# Designing a minibinder against Dam methyltransferase

The target is bacterial DNA N-6-adenine-methyltransferase (Dam), an enzyme that methylates adenine in DNA.

Target sequence: MASIAPPAHTRNAETTDSWITPPGIINDLGPFDLDPCACEPQPWACAKRQYTESDNGLLLPWDGFVWCNPPYGKLMTHWLNRMALHSNGIALVFARTETRSFFADVWPFASSLLFIKGRLTFYRPDGSKPKEGHNSGGPSVLIGYGDEAERRLANSSIAGQLIKTIRKTN

The starting design is a helical minibinder of 64 residues: DAESEFRELLELLKALIKVVPVKDSKNFLKNFVRLLKSHGASESQIKEAMKELEEAKKEAEKKK

In silico complex, binder last:
Amino acid sequence: MASIAPPAHTRNAETTDSWITPPGIINDLGPFDLDPCACEPQPWACAKRQYTESDNGLLLPWDGFVWCNPPYGKLMTHWLNRMALHSNGIALVFARTETRSFFADVWPFASSLLFIKGRLTFYRPDGSKPKEGHNSGGPSVLIGYGDEAERRLANSSIAGQLIKTIRKTN
Amino acid sequence: DAESEFRELLELLKALIKVVPVKDSKNFLKNFVRLLKSHGASESQIKEAMKELEEAKKEAEKKK
Repeated sequence: MASIAPPAHTRNAETTDSWITPPGIINDLGPFDLDPCACEPQPWACAKRQYTESDNGLLLPWDGFVWCNPPYGKLMTHWLNRMALHSNGIALVFARTETRSFFADVWPFASSLLFIKGRLTFYRPDGSKPKEGHNSGGPSVLIGYGDEAERRLANSSIAGQLIKTIRKTN
Repeated sequence: DAESEFRELLELLKALIKVVPVKDSKNFLKNFVRLLKSHGASESQIKEAMKELEEAKKEAEKKK
């Protein structure tokens, strides 16, 4: 029987939910007003204001243009629900486009999606970059919620394919 | 399963209405129905959810 390494997109639940957004993405799409699920620690601010994981930012007031790199796993659907309800921000997730969550939380609400070319290499909480050849466990997509997000994704220099959505109504 | 998912989502939405600014409540309610539908809620579940959300909204507004 052949031995295979675990798939790269499989992460340890407790440690992998804290991976840091590459600063180039924030610099390209910013400025953001709120990052409601910032890691503890986080080596650079992704927005003007932050709620950390210990703050439980999911249930705190949101105002302004939001950046959200939600924790991977079961809780991600709740964060995407909040992003859709807020309708003014950008989320970064893996491009699991066929999943129930994508059909419930993303496709019906996104104004546009930017599918990133290649695989992102997320930074560690101390700001260090993983060893070359290690990348995210899967392809990444930027989900735009609302008109401003659509504009920012359309004007982005991030290499990828932009897709606009046609929303179903009632 | 589907019933527990609906209840979990509804409890989240009831908590969120309490922190959404009054000026944004109308838009929240519009997106709230769309979100329940996208998660497979029936029309009767949506009616139930609207009642519970209105009660939660009233409770959040009761300050004097």

The site on Dam combines helical residues, including His78, Asn81, Arg82, Leu85 and Ala104, with loops containing Leu58 to Pro61, Pro108 and Phe109. The binder meets it with helices 1 and 2.

All structures and outcomes here are computational predictions, not measurements. Each variant is built on and compared with the template, the best design so far.

## Ser38Thr

Problem: What does Ser38Thr do in binder helix 2?

Solution: Predicted binding is about the same, so the template stays. Both side chains hydrogen-bond to the backbone of target Ala104. Threonine's extra methyl brings contact with Dam's Pro108 and Phe109, without evident benefit.

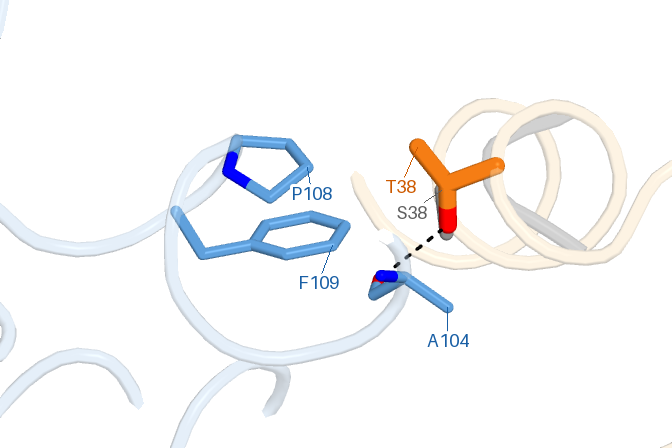
Ser38Thr, with the old side chain gray, the new one orange, and target Ala104, Pro108 and Phe109 blue. Throughout, dashed lines are the polar contacts of just the one model drawn; the description keeps to bonds found in a majority of the models.

## Asn31Tyr and Arg34Tyr

Problem: How does helix 2 respond to Asn31Tyr with Arg34Tyr?

Solution: The variant ranks far worse and cannot be placed reliably on Dam. In the template, Asn31 touches target Leu85, and Arg34 hydrogen-bonds to the backbone of target Pro108. Bulky rings may disrupt this arrangement, but neither substitution is isolated.

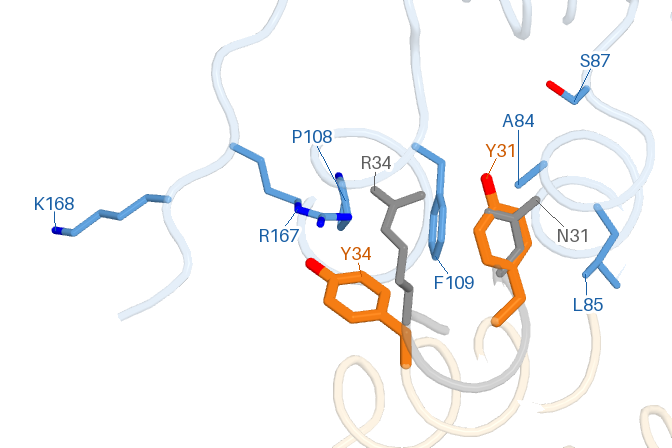
Asn31Tyr and Arg34Tyr with target Leu85, Pro108 and Phe109.

## Leu16Val

Problem: What follows when Leu16Val shortens a side chain in helix 1?

Solution: Computed binding goes up, and this becomes the template. Valine gives up target Leu59 but stays against Arg82, while binder Leu9 gains contact with target Asn81. A smaller nonpolar side chain may let the helix settle more comfortably.

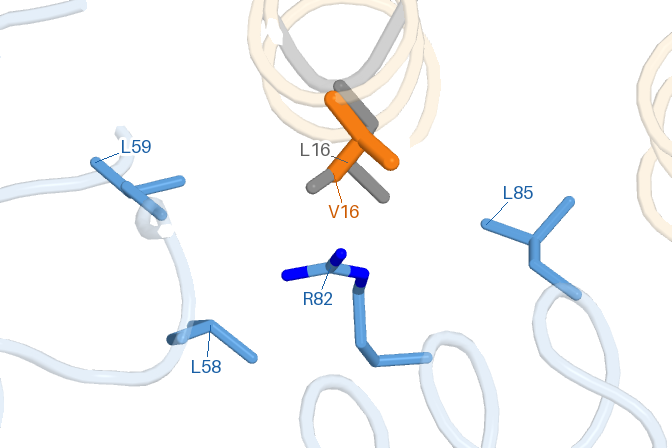
Leu16Val beside target Leu59 and Arg82.

## Arg34Phe

Problem: What is the effect of Arg34Phe in helix 2?

Solution: It is predicted to weaken binding greatly. The ring keeps target Phe109 and reaches Lys168 and Asn170, but cannot hydrogen-bond to the Pro108 backbone. Binder Asn31 also leaves target Leu85. The added packing seems a poor trade for a hydrogen-bond donor.

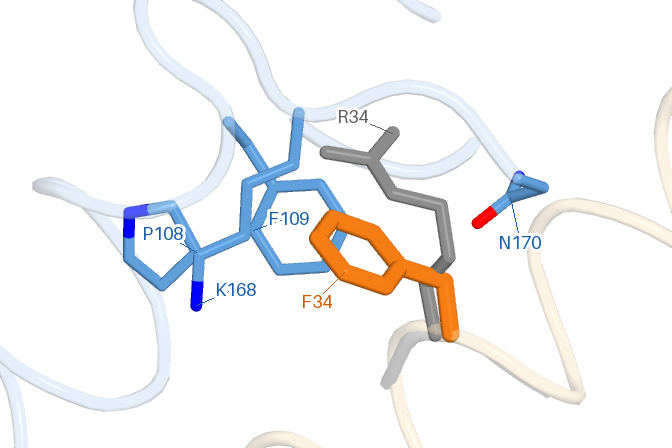
Arg34Phe among target Pro108, Phe109, Lys168 and Asn170.

## Ser38Thr with Val16 present

Problem: How does Ser38Thr fare now that the template carries Val16?

Solution: The ranking hardly moves, and serine stays. Threonine again keeps the bond to target Ala104 and adds Pro108 and Phe109, while binder Leu9 loses target Asn81.

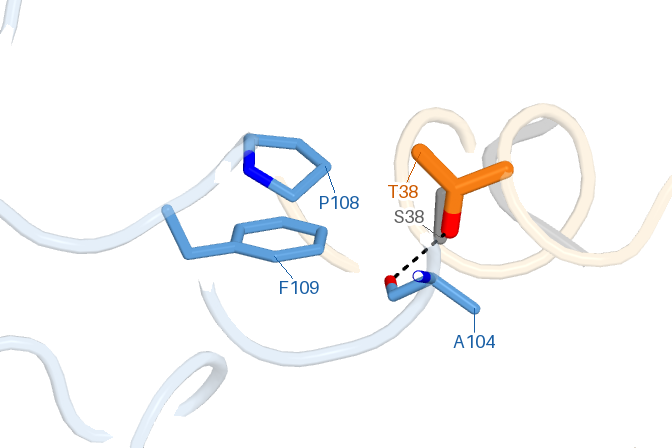
Ser38Thr near target Ala104, Pro108 and Phe109.

## Glu8Val, Val16Tyr, Val19Phe and Phe32Trp

Problem: What comes of Glu8Val, Val16Tyr and Val19Phe in helix 1, plus Phe32Trp in helix 2?

Solution: Predicted binding is much weaker. Tyr16 adds target Leu58 and Leu85, Phe19 adds target Leu59, and Trp32 rests on target Leu85, while Val8 only grazes Dam. However, binder Leu9 and Leu12 lose target Asn81 and Leu58, respectively. Together, the larger rings may push helix 1 out of position.

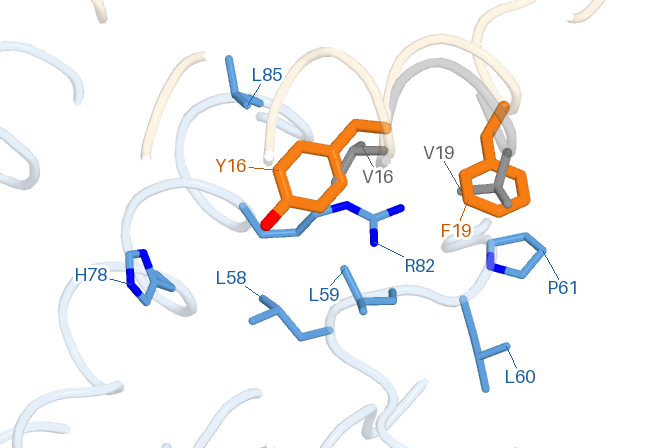
Val16Tyr and Val19Phe with target Leu58 to Pro61, Arg82 and Leu85.

## Glu8Ala and Leu35Val

Problem: What happens when Glu8Ala and Leu35Val trim side chains on both contacting helices?

Solution: The variant is predicted to bind worse. Ala8 loses glancing contacts with target Ile4 and His78, while Val35 retains leucine's target partners, Asn81, Leu85 and Phe109. Valine may fill that space less well, though either substitution could be responsible.

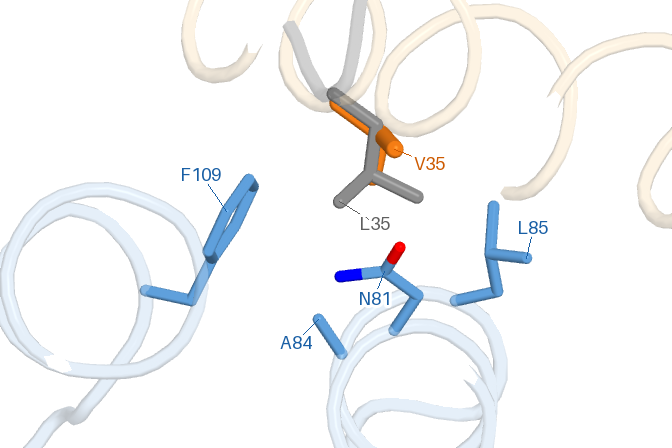
Leu35Val facing target Asn81, Leu85 and Phe109.

## Glu8Trp

Problem: How does Glu8Trp in helix 1 compare with the template?

Solution: It ranks worse. Tryptophan lies against target His78, which glutamate only brushes. This added contact does not explain the decline.

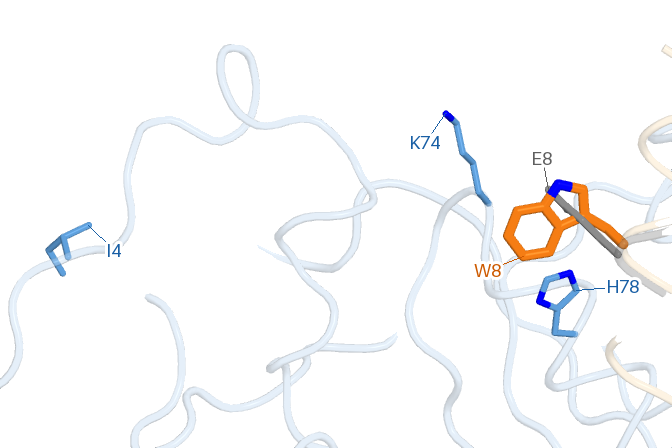
Glu8Trp with target Ile4, Lys74 and His78.

## Leu12Phe and Asn31Arg

Problem: What results from pairing Leu12Phe in helix 1 with Asn31Arg in helix 2?

Solution: The pair is predicted to strengthen binding, and both enter the template. Phe12 keeps target Leu58, His78 and Asn81, drops Ile4, and adds Leu59 and Arg82. Arg31 hydrogen-bonds to the backbone of target Leu85, replacing asparagine's bonds to Ala84 and Ser87. The broad ring plausibly bridges Dam's loop and helix, but its contribution cannot be separated from arginine's.

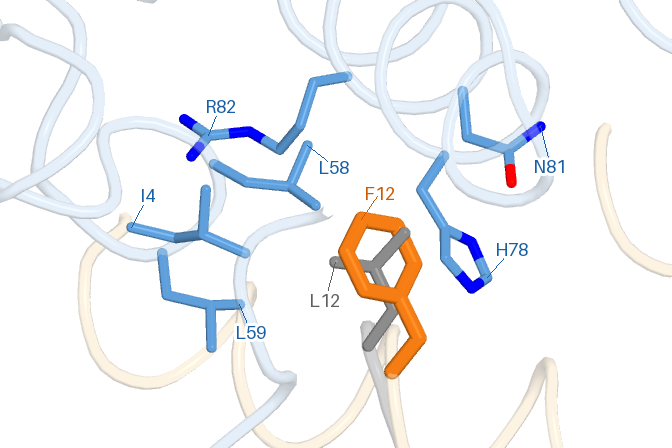
Leu12Phe among target Leu58, Leu59, His78, Asn81 and Arg82.

## Val16Leu, Phe28Lys, Leu29Lys and Ser38Phe

Problem: How does Val16Leu perform alongside Phe28Lys, Leu29Lys and Ser38Phe in helix 2?

Solution: Computed binding goes down. Lys28 lacks phenylalanine's contact with target Leu85, and Phe38 cannot make serine's hydrogen bond to target Ala104. Leu16 still meets target Arg82, but binder Phe12 no longer does. Position 29 remains off the interface. Any of these losses could contribute.

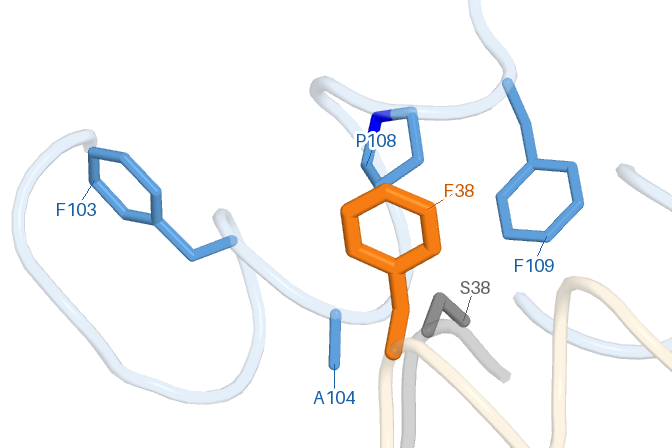
Ser38Phe beside target Ala104, Pro108 and Phe109.

## Ala56Val

Problem: What does Ala56Val do in helix 3?

Solution: Predicted binding is essentially unchanged, and the template keeps alanine. Neither side chain makes lasting contact with Dam, which probably explains the indifference.

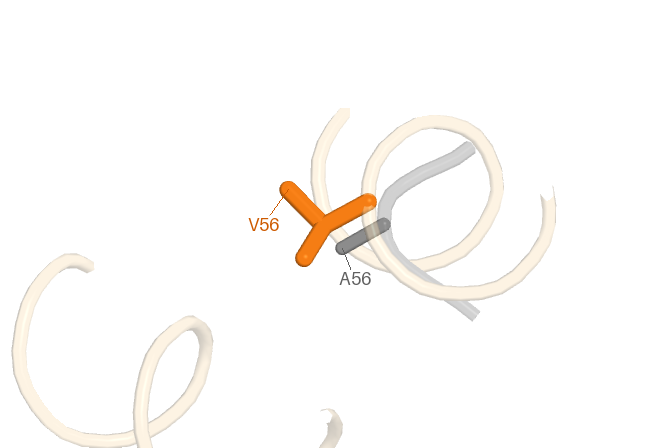
Ala56Val, with no target residue near enough to draw.

## Phe12Arg and Leu13Gln

Problem: How do the polar substitutions Phe12Arg and Leu13Gln suit helix 1?

Solution: The variant ranks far worse, with no dependable bound arrangement. The template's Phe12 sits among Dam's Leu58, Leu59 and Arg82, whereas Leu13 only skims target Leu85. Replacing the ring with a positive charge near Arg82 is a plausible cause, though untested alone.

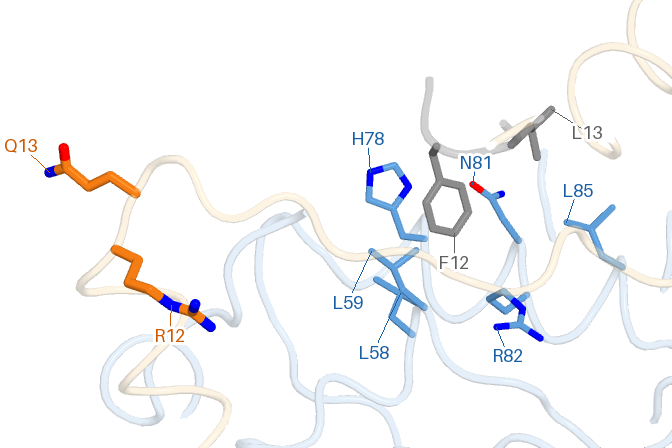
Phe12Arg and Leu13Gln overlaid on the template's pose, with target Leu58, Leu59, Arg82 and Leu85.

## Val19Asp

Problem: What happens when Val19Asp puts a carboxylate on helix 1?

Solution: Computed binding drops sharply. Valine nestles against target Leu59, Leu60 and Pro61, while aspartate scarcely reaches that loop. Binder Phe28 also loses target Leu85. The nonpolar loop probably offers nothing to repay the cost of stripping water from a charge.

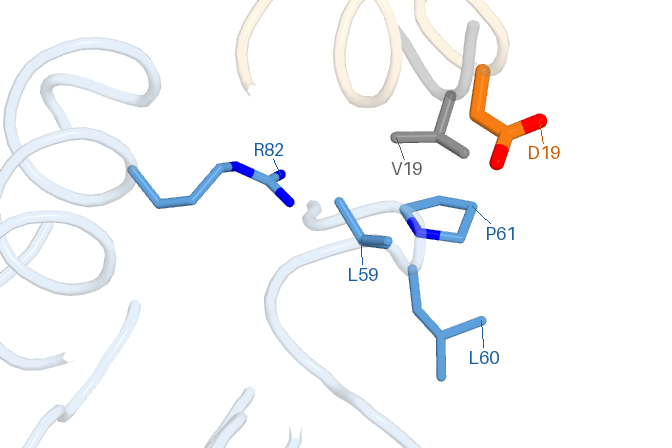
Val19Asp beside target Leu59, Leu60 and Pro61.

## Phe12Gln, Val19Ala, Phe32Met and Ser38Pro

Problem: What is the combined effect of Phe12Gln, Val19Ala, Phe32Met and Ser38Pro?

Solution: This variant ranks much worse, and its position on Dam is uncertain. All four original residues contact the target. Gln12 and Ala19 offer less nonpolar surface, while Pro38 removes a hydrogen-bonding hydroxyl and may distort helix 2. The individual effects remain unresolved.

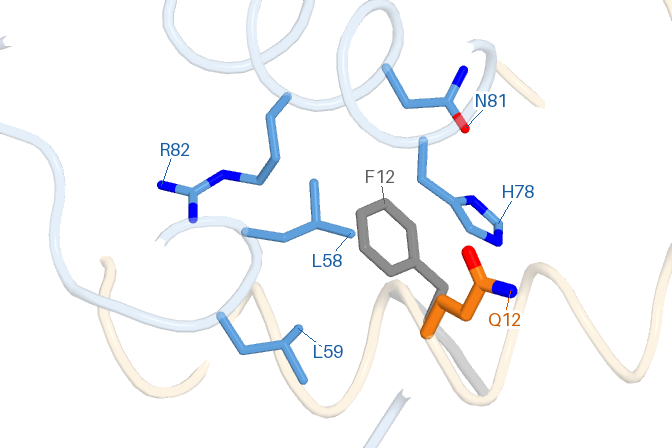
Phe12Gln overlaid on the template's pose, with target Leu58, Leu59, His78, Asn81 and Arg82.

## Phe28Thr, Val33Ala, Arg34Lys and Ser38Thr

Problem: How does helix 2 take Phe28Thr, Val33Ala, Arg34Lys and Ser38Thr together?

Solution: The variant is predicted to bind better and becomes the template. Lys34 and Thr38 preserve the hydrogen bonds to the backbones of target Pro108 and Ala104, and both now lean on Pro108. Thr28 retains only faint contact with target Leu85, and position 33 stays clear of Dam. Closer packing around Pro108 may help, but Ser38Thr alone is neutral on earlier templates, and no single substitution can take the credit.

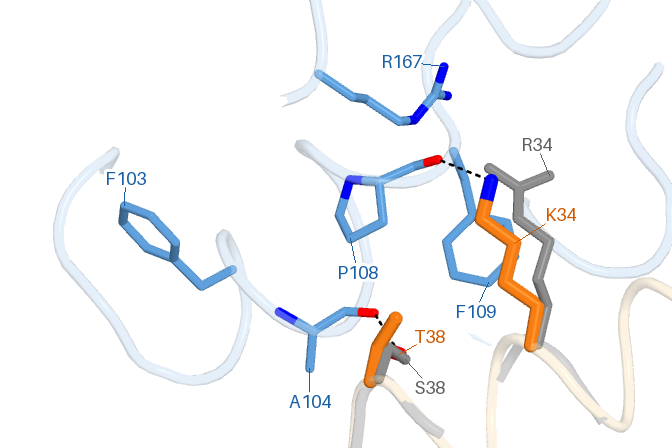
Arg34Lys and Ser38Thr with target Ala104, Pro108, Phe109 and Arg167.

## Lys18Arg

Problem: What follows from Lys18Arg in helix 1?

Solution: Computed binding holds about level, so lysine stays. The positive charge is conserved, and neither residue consistently engages Dam.

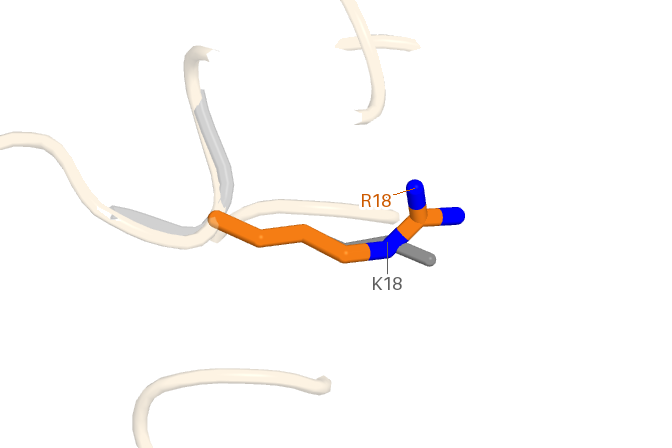
Lys18Arg, with no target residue within drawing range.

## Phe32Met

Problem: How does Phe32Met in helix 2 fare alone?

Solution: Predicted binding is stronger, and methionine joins the template. Both side chains contact target Leu85. Elsewhere, binder Lys23 gains a salt bridge to target Asp63, although binder Asp24 also approaches that like charge. Flexible methionine may allow the start of helix 2 to shift toward Dam.

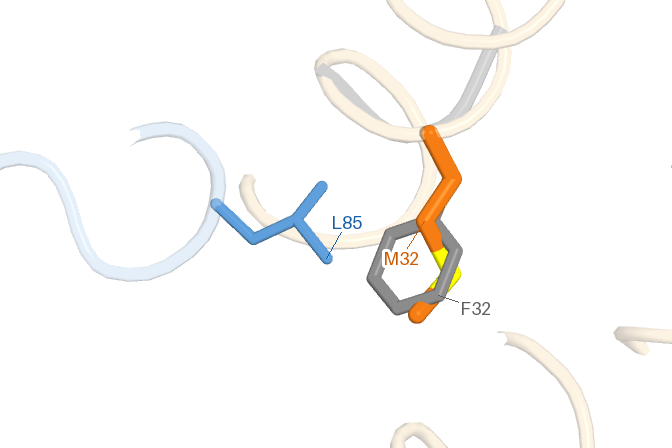
Phe32Met next to target Leu85.

## Val16Glu

Problem: What does Val16Glu do in helix 1?

Solution: The variant is predicted to bind far worse. Glutamate keeps valine's contact with target Arg82 and adds a salt bridge to it. Yet binder Phe12 loses target Asn81, and the bridge from binder Lys23 to target Asp63 disappears. Placing a charge near Dam's leucines may cost more than the new pairing returns.

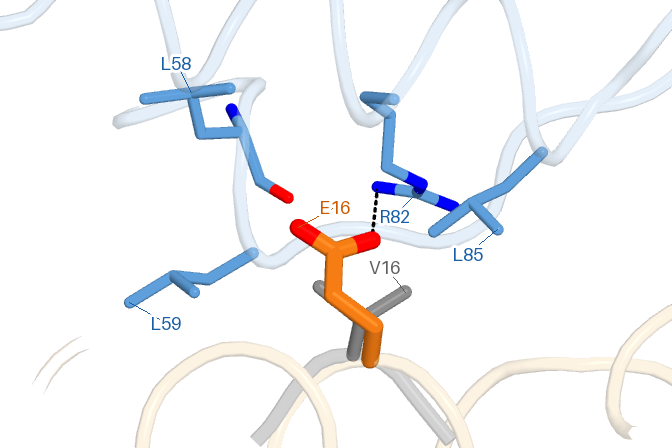
Val16Glu among target Leu58, Leu59, Arg82 and Leu85.

## Phe12Glu, Lys34Arg, Leu35Glu and His39Asn

Problem: What results from Phe12Glu in helix 1 with Lys34Arg, Leu35Glu and His39Asn in helix 2?

Solution: The combination ranks far worse and yields no trustworthy model of the complex. Charges replace Phe12 and Leu35, which cover nonpolar target residues including Leu58 and Phe109. Binder His39, which hydrogen-bonds to target Asp105, also goes. Lost hydrophobic packing is a likely contributor, though no substitution is isolated.

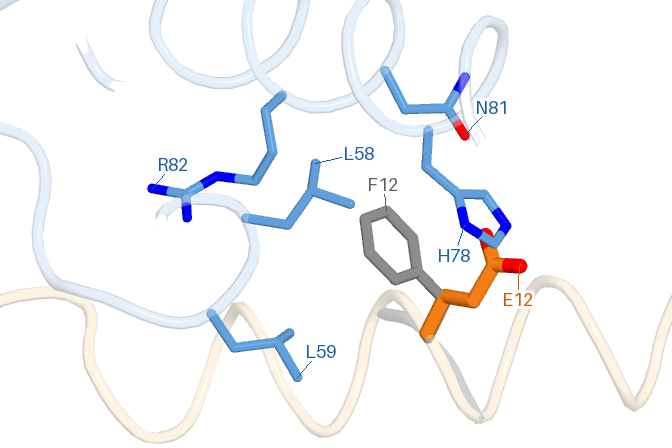
Phe12Glu overlaid on the template's pose, with target Leu58, Leu59, His78, Asn81 and Arg82.

## The overall best design

The last template ranks far better than the start and has a confidently predicted interface. It carries Leu12Phe, Leu16Val, Phe28Thr, Asn31Arg, Phe32Met, Val33Ala, Arg34Lys and Ser38Thr.

Final sequence: DAESEFRELLEFLKAVIKVVPVKDSKNTLKRMAKLLKTHGASESQIKEAMKELEEAKKEAEKKK

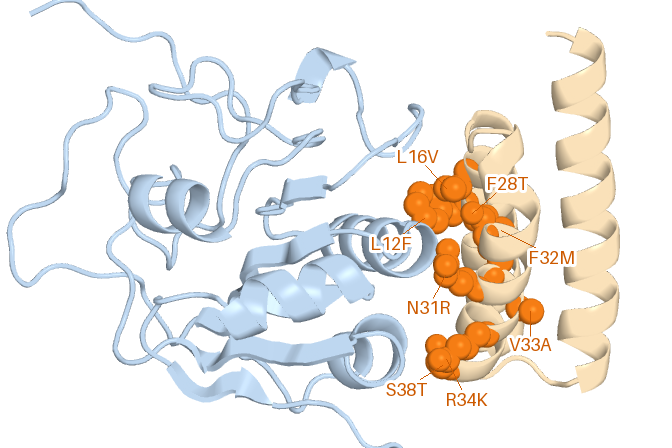
The whole final complex, with Dam pale blue, the binder pale orange, and side chains that differ from the start as orange spheres.

## What Dam wants from a binder

On helix 1, the predictions favor nonpolar side chains of matched size: aromatic Phe12 between Dam's Leu58 loop and His78 helix, compact Val16 against target Arg82, and Val19 on target Leu59 to Pro61.

On helix 2, they favor Met32 and Leu35 around target Leu85, flanked by side chains that donate hydrogen bonds to Dam's backbone: Arg31 to Leu85, lysine or arginine at 34 to Pro108, and threonine or serine at 38 to Ala104. Binder Glu5, Lys23 and His39 add polar links to target Arg100, Asp63 and Asp105, respectively, though none is tested alone.

The predictions disfavor acidic residues at binder positions 16 and 19, even where a salt bridge forms, as well as tryptophan at 8 and phenylalanine at 34. Combined substitutions also argue against polar residues at 12 and against crowding several large rings into the interface. Extra contacts alone do not guarantee stronger predicted binding.